The target is a glutamate–cysteine ligase from Eubacteriales, possibly a single domain of it: MIEYENYGKLESLAELENAIEMGLDIEFLLYDTRYNISWRDNKPFICECPEGVAKFFDTSELLLQRYEVGDNPLKSLWGDMKILSM

The starting binder is a nanobody of 115 residues: QVQLVESGGALVQPGGSLRLSCAASGFTVSNYYMRWYRQAPGKEREWVAGMAKGNGRTSYEDSVKGRFTISRDDARNTVYLQMNSLKPEDTAVYYCNVLFAPSYWGQGTQVTVSS

Folding the sequences together gives this model.
């Protein structure tokens, strides 16, 4: 029997990387801040919602390696993401 | 009431093929991100394949890419995992899962690849 939860969860970094590469519009909470990962002009970006400035990267791999929350790259934080939409 | 029932697991020789089925009820599979996971004895559960809602774009973990195919039959509300060129390291219990019920784990279906 399945009960719907308030958010989705990813089970690996590979799942996250592939979701971005599929071009999904990913909205999530990380430490109570809302983020959006998507694509514009063939570049992946991330922004804090609703009023954050989009930060663009050449690839999804670079986004995950170089975007930091606190002192940690997003790639090390994938397990803490609470998926709101994707 | 939401249910996911996996089937199709078997004992096969290396190089063989199997198709796993995931029959869903209580929701429409095309409305959600659907995924397959596997867990080998003594190992952590690992993501295998995912399928986007709607248009059905697919993605795969590197070790199965080119050998496994996730697919969907919307009329039957069923997700499949076609597994070709099976290797002993593919031996595991396979589970399907919907993104917004991540804590749901049924019995799964056992795939054993052994000579």
């Amino acid at each position: 029997m399945i009960e719907y939860e308030n958010y989705g969860k990813l089970e690996s970094l590979a799942e996250l990387e592939n979701a971005i590469e599929m071009g999904l519009d990913i909205e999530f909470l990380l430490y109570d801040t809302r983020y959006n990962i998507s694509w514009r002009d063939n570049k992946p970006f991330i922004c804090e919602c609703p009023e954050g400035v989009a930060k663009f990267f050449d690839t999804s791999e670079l986004l995950l390696q170089r975007y930091e929350v606190g002192d940690n790259p997003l790639k090390s934080l994938w397990g803490d993401m609470k998926i709101l939409s994707m | 009431q939401v249910q996911l029932v996996e089937s199709g697991g078997a004992l096969v020789q290396p190089g063989g093929s199997l198709r796993l089925s995931c029959a869903a009820s209580g929701f429409t599979v095309s409305n959600y991100y659907m995924r397959w996971y596997r867990q080998a004895p003594g190992k952590e559960r690992e993501w295998v394949a995912g399928m986007a809602k709607g248009n059905g774009r697919t993605s795969y973990e590197d070790s199965v890419k080119g050998r496994f195919t996730i697919s969907r039959d919307d009329a039957r509300n069923t997700v499949y995992l076609q597994m070709n060129s099976l290797k002993p390291e593919d031996t595991a219990v396979y589970y399907c899962n919907v993104l917004f019920a991540p804590s749901y784990w049924g019995q799964g279906t056992q795939v054993t690849v052994s000579s």

Residues are numbered sequentially along each chain, without an antibody scheme. All structures here are models, and every effect on binding is a prediction from them, never a measurement.

The site is a target helix bearing Ala14, Glu15, Asn18 and Met22, together with the chain leading into it and the terminal Met86. At the start, the binder's Tyr33 and Arg35 in CDR1 and its framework Tyr37 converge on target Glu15. Framework Trp47 lies against the helix, CDR2 meets target Met22, and CDR3 runs along the target's N-terminal stretch. Each step is compared with the working design, the best so far.

Would T58S be a step backward for this binder? No, the prediction is more like standing still. Threonine and serine alike only graze target Met22 from this CDR2 position, so the missing methyl group seems to matter little. Binder Phe100 loses its contact with target Leu84, at no evident cost. The starting sequence remains the working design.

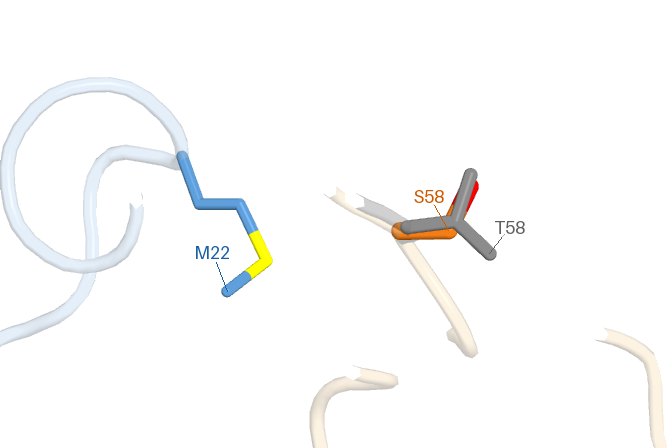
T58S beside target Met22, with the old side chain in gray, the new one in orange and target residues in blue. Throughout, dashed lines are the polar contacts of just the one model drawn; some don't hold up in repeat predictions, and the text doesn't count them.

With L99F, is binding tightened or loosened? Greatly loosened, by the look of the model. Leu99 in CDR3 nestles against target Gly8 and Met86, whereas the phenylalanine variant has no reliable docking position. A rigid ring may not fit where a branched aliphatic chain does. Leucine stays.

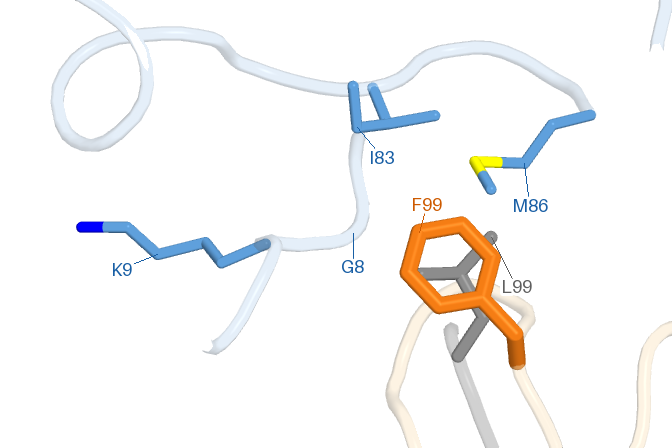
L99F with target Gly8, Lys9, Ile83 and Met86.

Can you tell whether binding gets worse or better with A101S? Worse, the model predicts. Ala101 in CDR3 has no consistent contact with the target, yet with serine the complex cannot be placed with confidence. The contacts do not explain this, and alanine is retained.

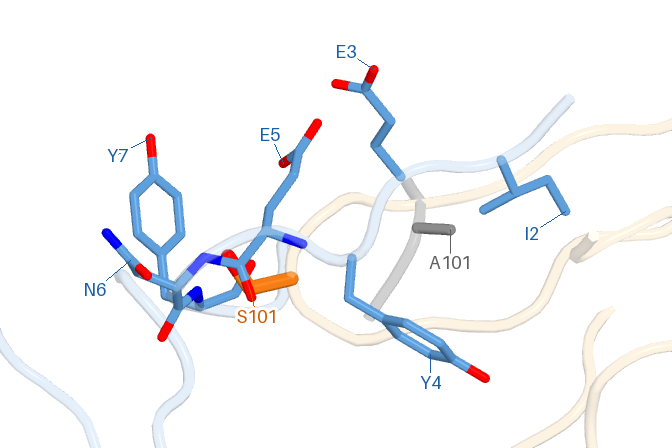
A101S laid onto the earlier design's pose, near target residues Ile2 through Tyr7.

Good or bad for binding: Y104N? Good, as computed. Tyr104 in CDR3 rests on target Ile2, which the smaller asparagine hardly reaches. Meanwhile binder Tyr37 gains a hydrogen bond to the backbone of target Ser12. Removing the ring may let the binder settle better near the helix. Y104N enters the working design.

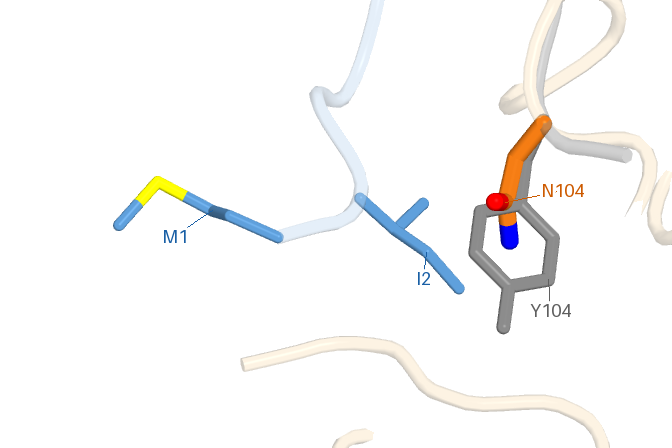
Y104N with target Met1 and Ile2.

Is predicted binding worse or better with G26P/S103T? Worse. In CDR1, a glancing contact from Gly26 to target Tyr4 becomes an equally faint one from proline to Met1. In CDR3, Ser103 hydrogen-bonds to target Glu5, but threonine only brushes it. The bond from binder Tyr37 to target Ser12 also goes. These lost bonds could account for the decline, though neither mutation can be blamed alone. Both are dropped.

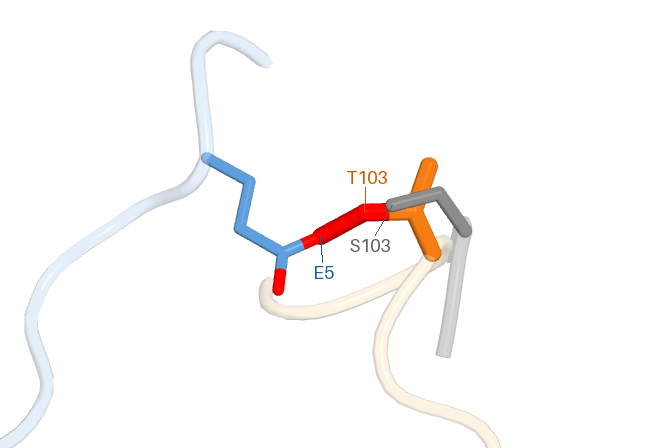
S103T beside target Glu5.

Would the binder bind better or worse after A52W/A101R? Far worse, the prediction says. Ala52 in CDR2 lightly touches target Met22 and Leu24, while Ala101 has no steady partner. With two large side chains in their place, no dependable complex emerges. Crowding is plausible at either position, and both alanines stay.

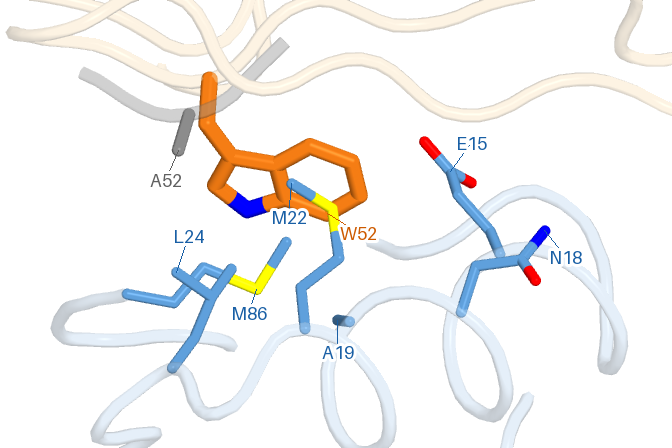
A52W among target Glu15, Asn18, Ala19, Met22, Leu24 and Met86.

Would P102G set this binder back? Yes, predicted binding worsens. Pro102 in CDR3 sits against target Glu5 and Lys9, while glycine merely skims Asn6 and Tyr7, and the binder shifts. Its Leu99 picks up target Ser85, but its Val2 leaves target Tyr4, and its Tyr33 loses both packing and hydrogen bonding with target Glu15. Having no side chain here may leave the loop poorly anchored. Glycine is not adopted.

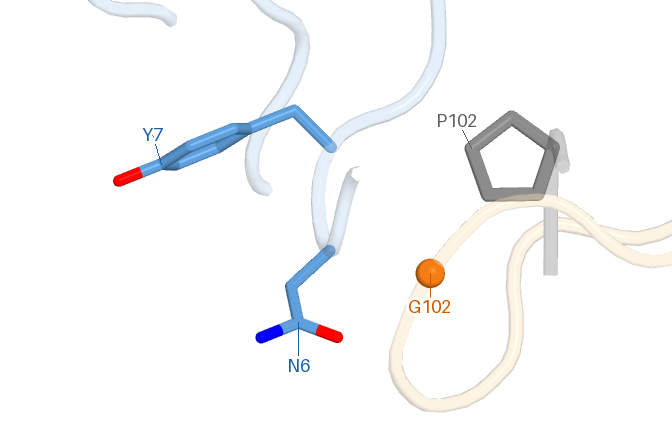
P102G near target Asn6 and Tyr7, with the old binder laid onto the new pose.

Does T58R tighten or loosen binding? It loosens it, judging by the model. Arginine, like threonine, makes only slight contact with target Met22. The losses lie elsewhere: binder Tyr33 stops packing against target Glu15, Tyr37 loses its bond to target Ser12, and Leu99 leaves target Lys9. The long, charged chain may disturb the fit in a way that little serine does not. Thr58 remains.

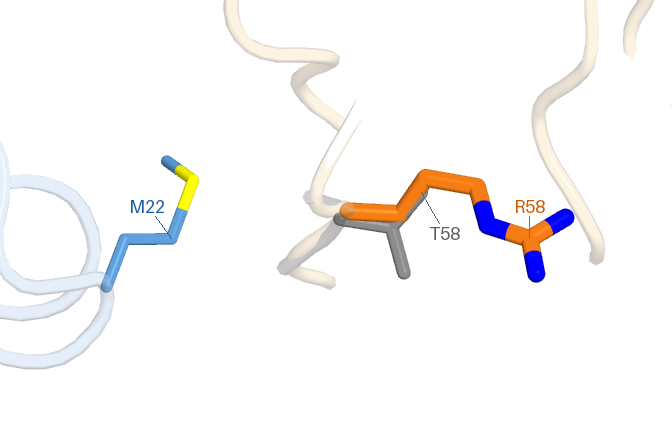
T58R beside target Met22.

Can you tell which way binding goes with G50S? Toward better, in the prediction. Gly50 in CDR2 makes no steady contact, whereas serine just reaches target Glu15 and Met22. A small side chain may fill spare room over the helix or steady the binder's backbone, though such light contacts leave the cause uncertain. G50S joins Y104N in the working design.

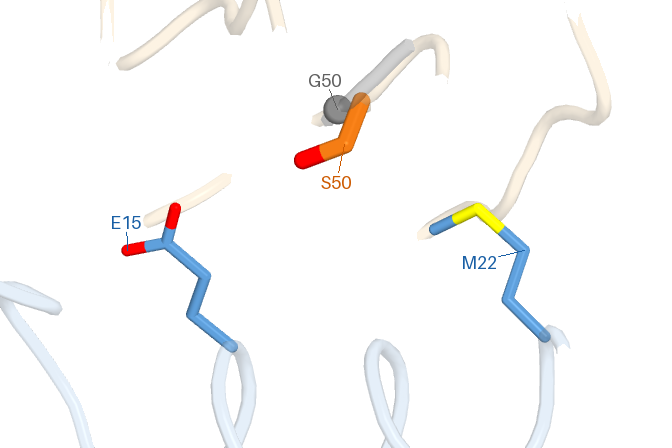
G50S with target Glu15 and Met22.

Good or bad for binding: F100Y? Neither, as modelled. Phe100 in CDR3 lies against target Tyr7, Gly8, Ile83, Leu84 and Ser85. Tyrosine keeps the first two and trades the rest for a hydrogen bond to the backbone of target Met86. The exchange appears to be even, so phenylalanine stays.

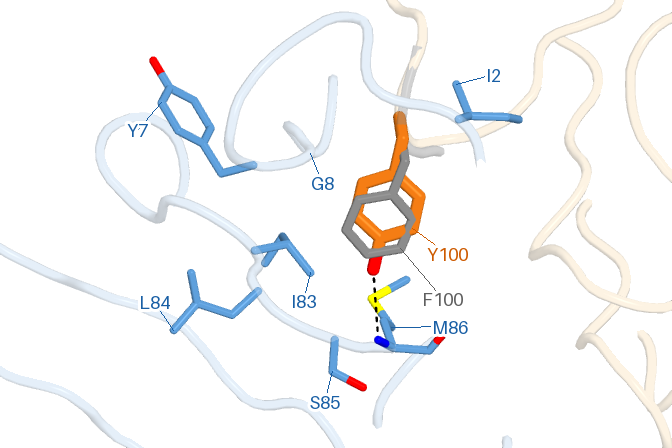
F100Y with target Ile2, Tyr7, Gly8 and Ile83 through Met86.

Is binding predicted to be worse or better with S59R/P102S? Better. In CDR2, Ser59 rests only on target Met22, while arginine stretches along Asn18, Glu21 and Met22 and hydrogen-bonds to Asn18. In CDR3, Ser102 replaces proline's packing on target Glu5 and Lys9 with a hydrogen bond to the Lys9 backbone, using a side chain that glycine lacks. Binder Phe100 lets go of target Gly8 and Ile83. Either mutation or both could supply the gain, and they are carried forward together.

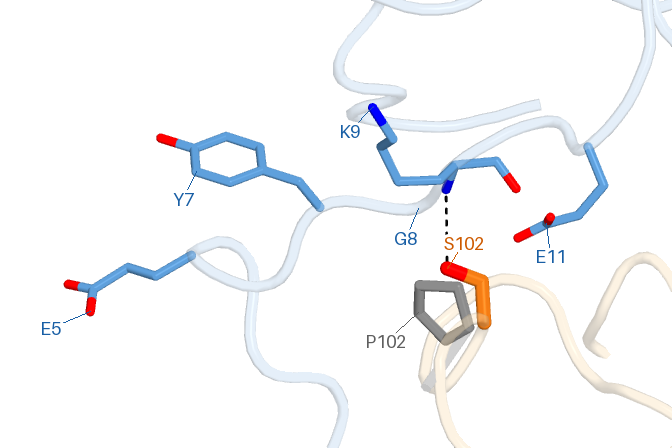
P102S with target Glu5, Tyr7, Gly8, Lys9 and Glu11.

Would the binder fare better or worse after S50W? Much worse, by prediction. Ser50 just meets target Glu15 and Met22, and with tryptophan the model finds no convincing arrangement. The space over the helix probably admits a hydroxyl group but not a double ring. Serine is kept.

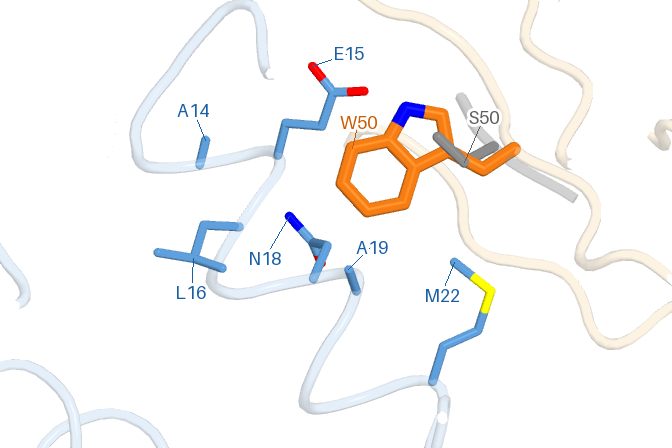
S50W facing target Ala14, Glu15, Leu16, Asn18, Ala19 and Met22.

Would S50F/R59I be a step backward? Yes, predicted binding worsens sharply. Phe50 presses on target Glu15, which serine only grazes. Ile59 still touches target Asn18 and Met22, but lacks arginine's hydrogen bond and its reach to Glu21. Binder Arg35 gains a salt bridge to target Glu11, and binder Lys53 a hydrogen bond to target Ser85. However, binder Tyr33 loses its hold on Glu15, and binder Tyr37 its bond to the Glu11 backbone. Crowding at position 50 would agree with the tryptophan result, but isoleucine may share the blame. Neither is kept.

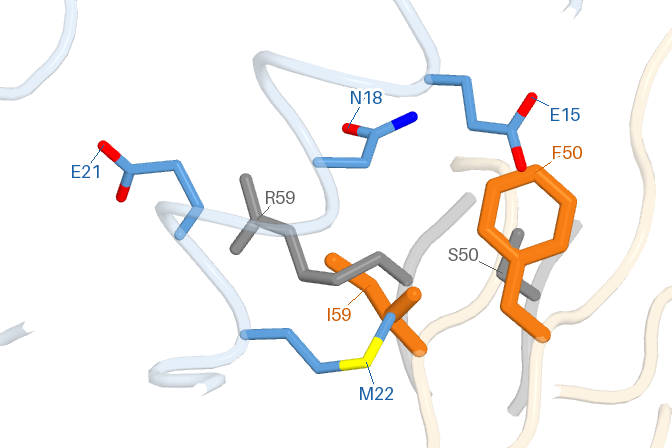
S50F/R59I with target Glu15, Asn18, Glu21 and Met22.

With Y33V, is binding tightened or loosened? Markedly loosened, to judge from the prediction. Tyr33 hydrogen-bonds to target Glu15 and lies against Glu15, Met22, Leu24 and Met86. The valine variant yields no trustworthy complex, probably because its short side chain can neither span that patch nor offer a hydroxyl. Tyrosine stays.

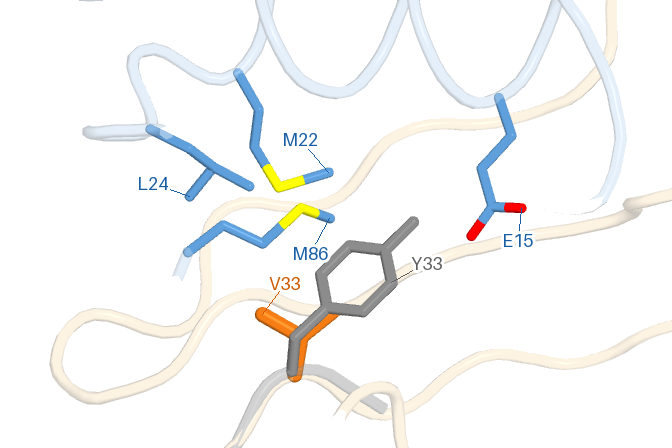
Y33V laid onto the earlier design's pose, with target Glu15, Met22, Leu24 and Met86.

Can you tell whether R35W/K53E makes binding worse or better? Far worse, the model expects. Arg35 forms a salt bridge with target Glu15 and a hydrogen bond to the backbone of target Lys9, while Lys53 in CDR2 scarcely meets target Met86. The variant has no reliable bound position. Losing arginine's positive charge is the likelier cause, though the mutations are not tested apart. Both are discarded.

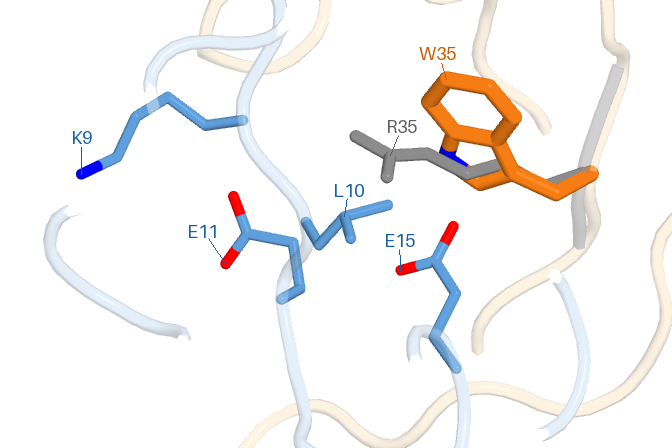
R35W laid onto the earlier design's pose, with target Lys9, Leu10, Glu11 and Glu15.

Good or bad for binding: Y33E? Very bad, as predicted. Tyrosine's hydrogen bond and broad packing again give way to an unresolved complex. Glutamate would put a negative charge beside target Glu15 and, like valine, has no ring to cover the hydrophobic residues nearby. Tyr33 remains.

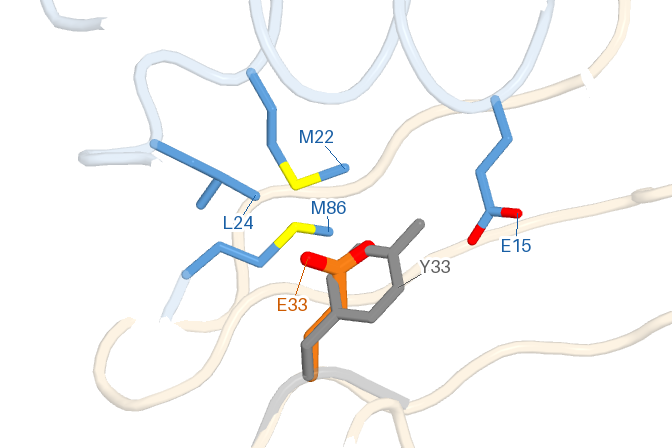
Y33E laid onto the earlier design's pose, with target Glu15, Met22, Leu24 and Met86.

Is modelled binding worse or better with A52I? Worse. Ala52 now sits on target Met22, and isoleucine extends that contact to Leu24. Binder Phe100 regains target Gly8 and Ile83, but binder Tyr33 loses Met22 and binder Leu99 loses Ile83. The added bulk may displace a more useful neighbor, so alanine stays.

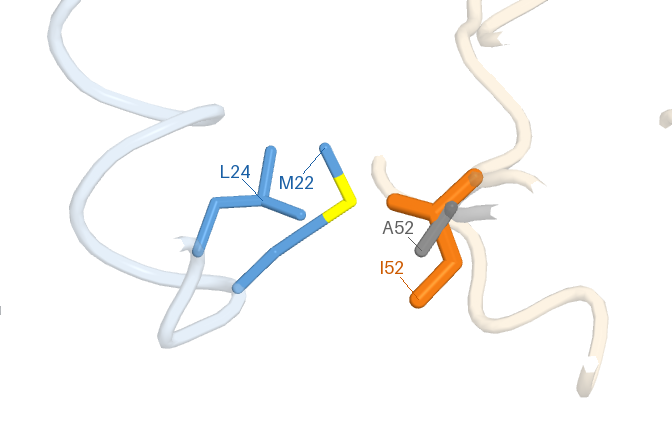
A52I with target Met22 and Leu24.

Would the binder bind better or worse after R57Y? Considerably worse, in the model. Arg57 in CDR2 lies along target Met22 and hydrogen-bonds to its backbone, whereas tyrosine hardly touches it. A long, flexible hydrogen-bond donor seems better suited to the end of the helix than a stiff ring. Arginine is retained.

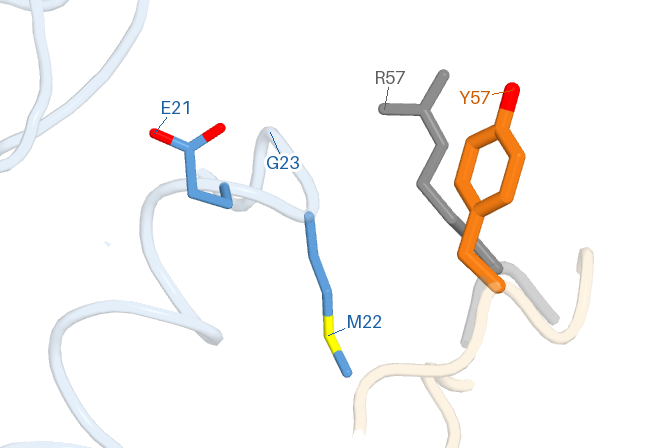
R57Y with target Glu21, Met22 and Gly23.

Would F100E be a step backward for this binder? Yes, a large one in predicted binding. Phe100 has no steady target contact in the working design, and glutamate only brushes target Tyr4, so contacts explain little. The ring may support CDR3, or a negative charge may be unwelcome near this acidic target. Phenylalanine stays.

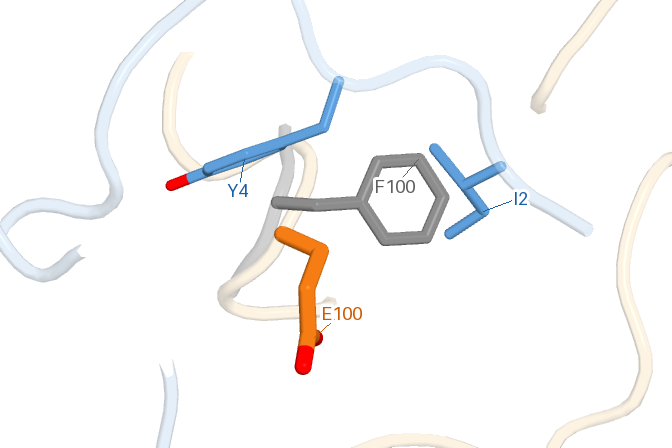
F100E with target Ile2 and Tyr4.

The best design overall carries G50S/S59R/P102S/Y104N. It is predicted to bind far better than the starting nanobody, and its interface is modelled with confidence.

Its sequence is: QVQLVESGGALVQPGGSLRLSCAASGFTVSNYYMRWYRQAPGKEREWVASMAKGNGRTRYEDSVKGRFTISRDDARNTVYLQMNSLKPEDTAVYYCNVLFASSNWGQGTQVTVSS

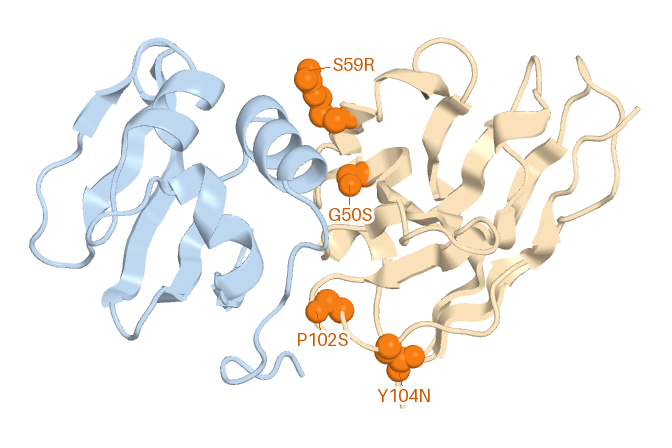
The final complex, with the target in pale blue, the binder in pale orange and side chains that differ from the start as orange spheres.

The predictions favor a binder that surrounds target Glu15 with hydrogen-bond donors and positive charge, supplied here by Tyr33, Arg35 and Tyr37, with Trp47 against the helix. Tyr33 doubles as a cover for target Met22, Leu24 and Met86. Farther along the helix, they favor long donors: binder Arg57 at the Met22 backbone and Arg59 at Asn18, although Arg59 is only introduced together with Ser102.

Next to the target helix they favor small binder residues, serine at 50 and alanine at 52. In CDR3 they favor leucine at 99, phenylalanine or tyrosine at 100, alanine at 101, a serine at 102 that can reach the target's Lys9 backbone, and asparagine over tyrosine at 104. They argue against added bulk at 50, 52, 58 and 99, glutamate at 33 or 100, glycine at 102, and giving up Tyr33 or Arg57. A new contact is seldom predicted to help if it costs the binder part of its hold on target Glu15 or Met22.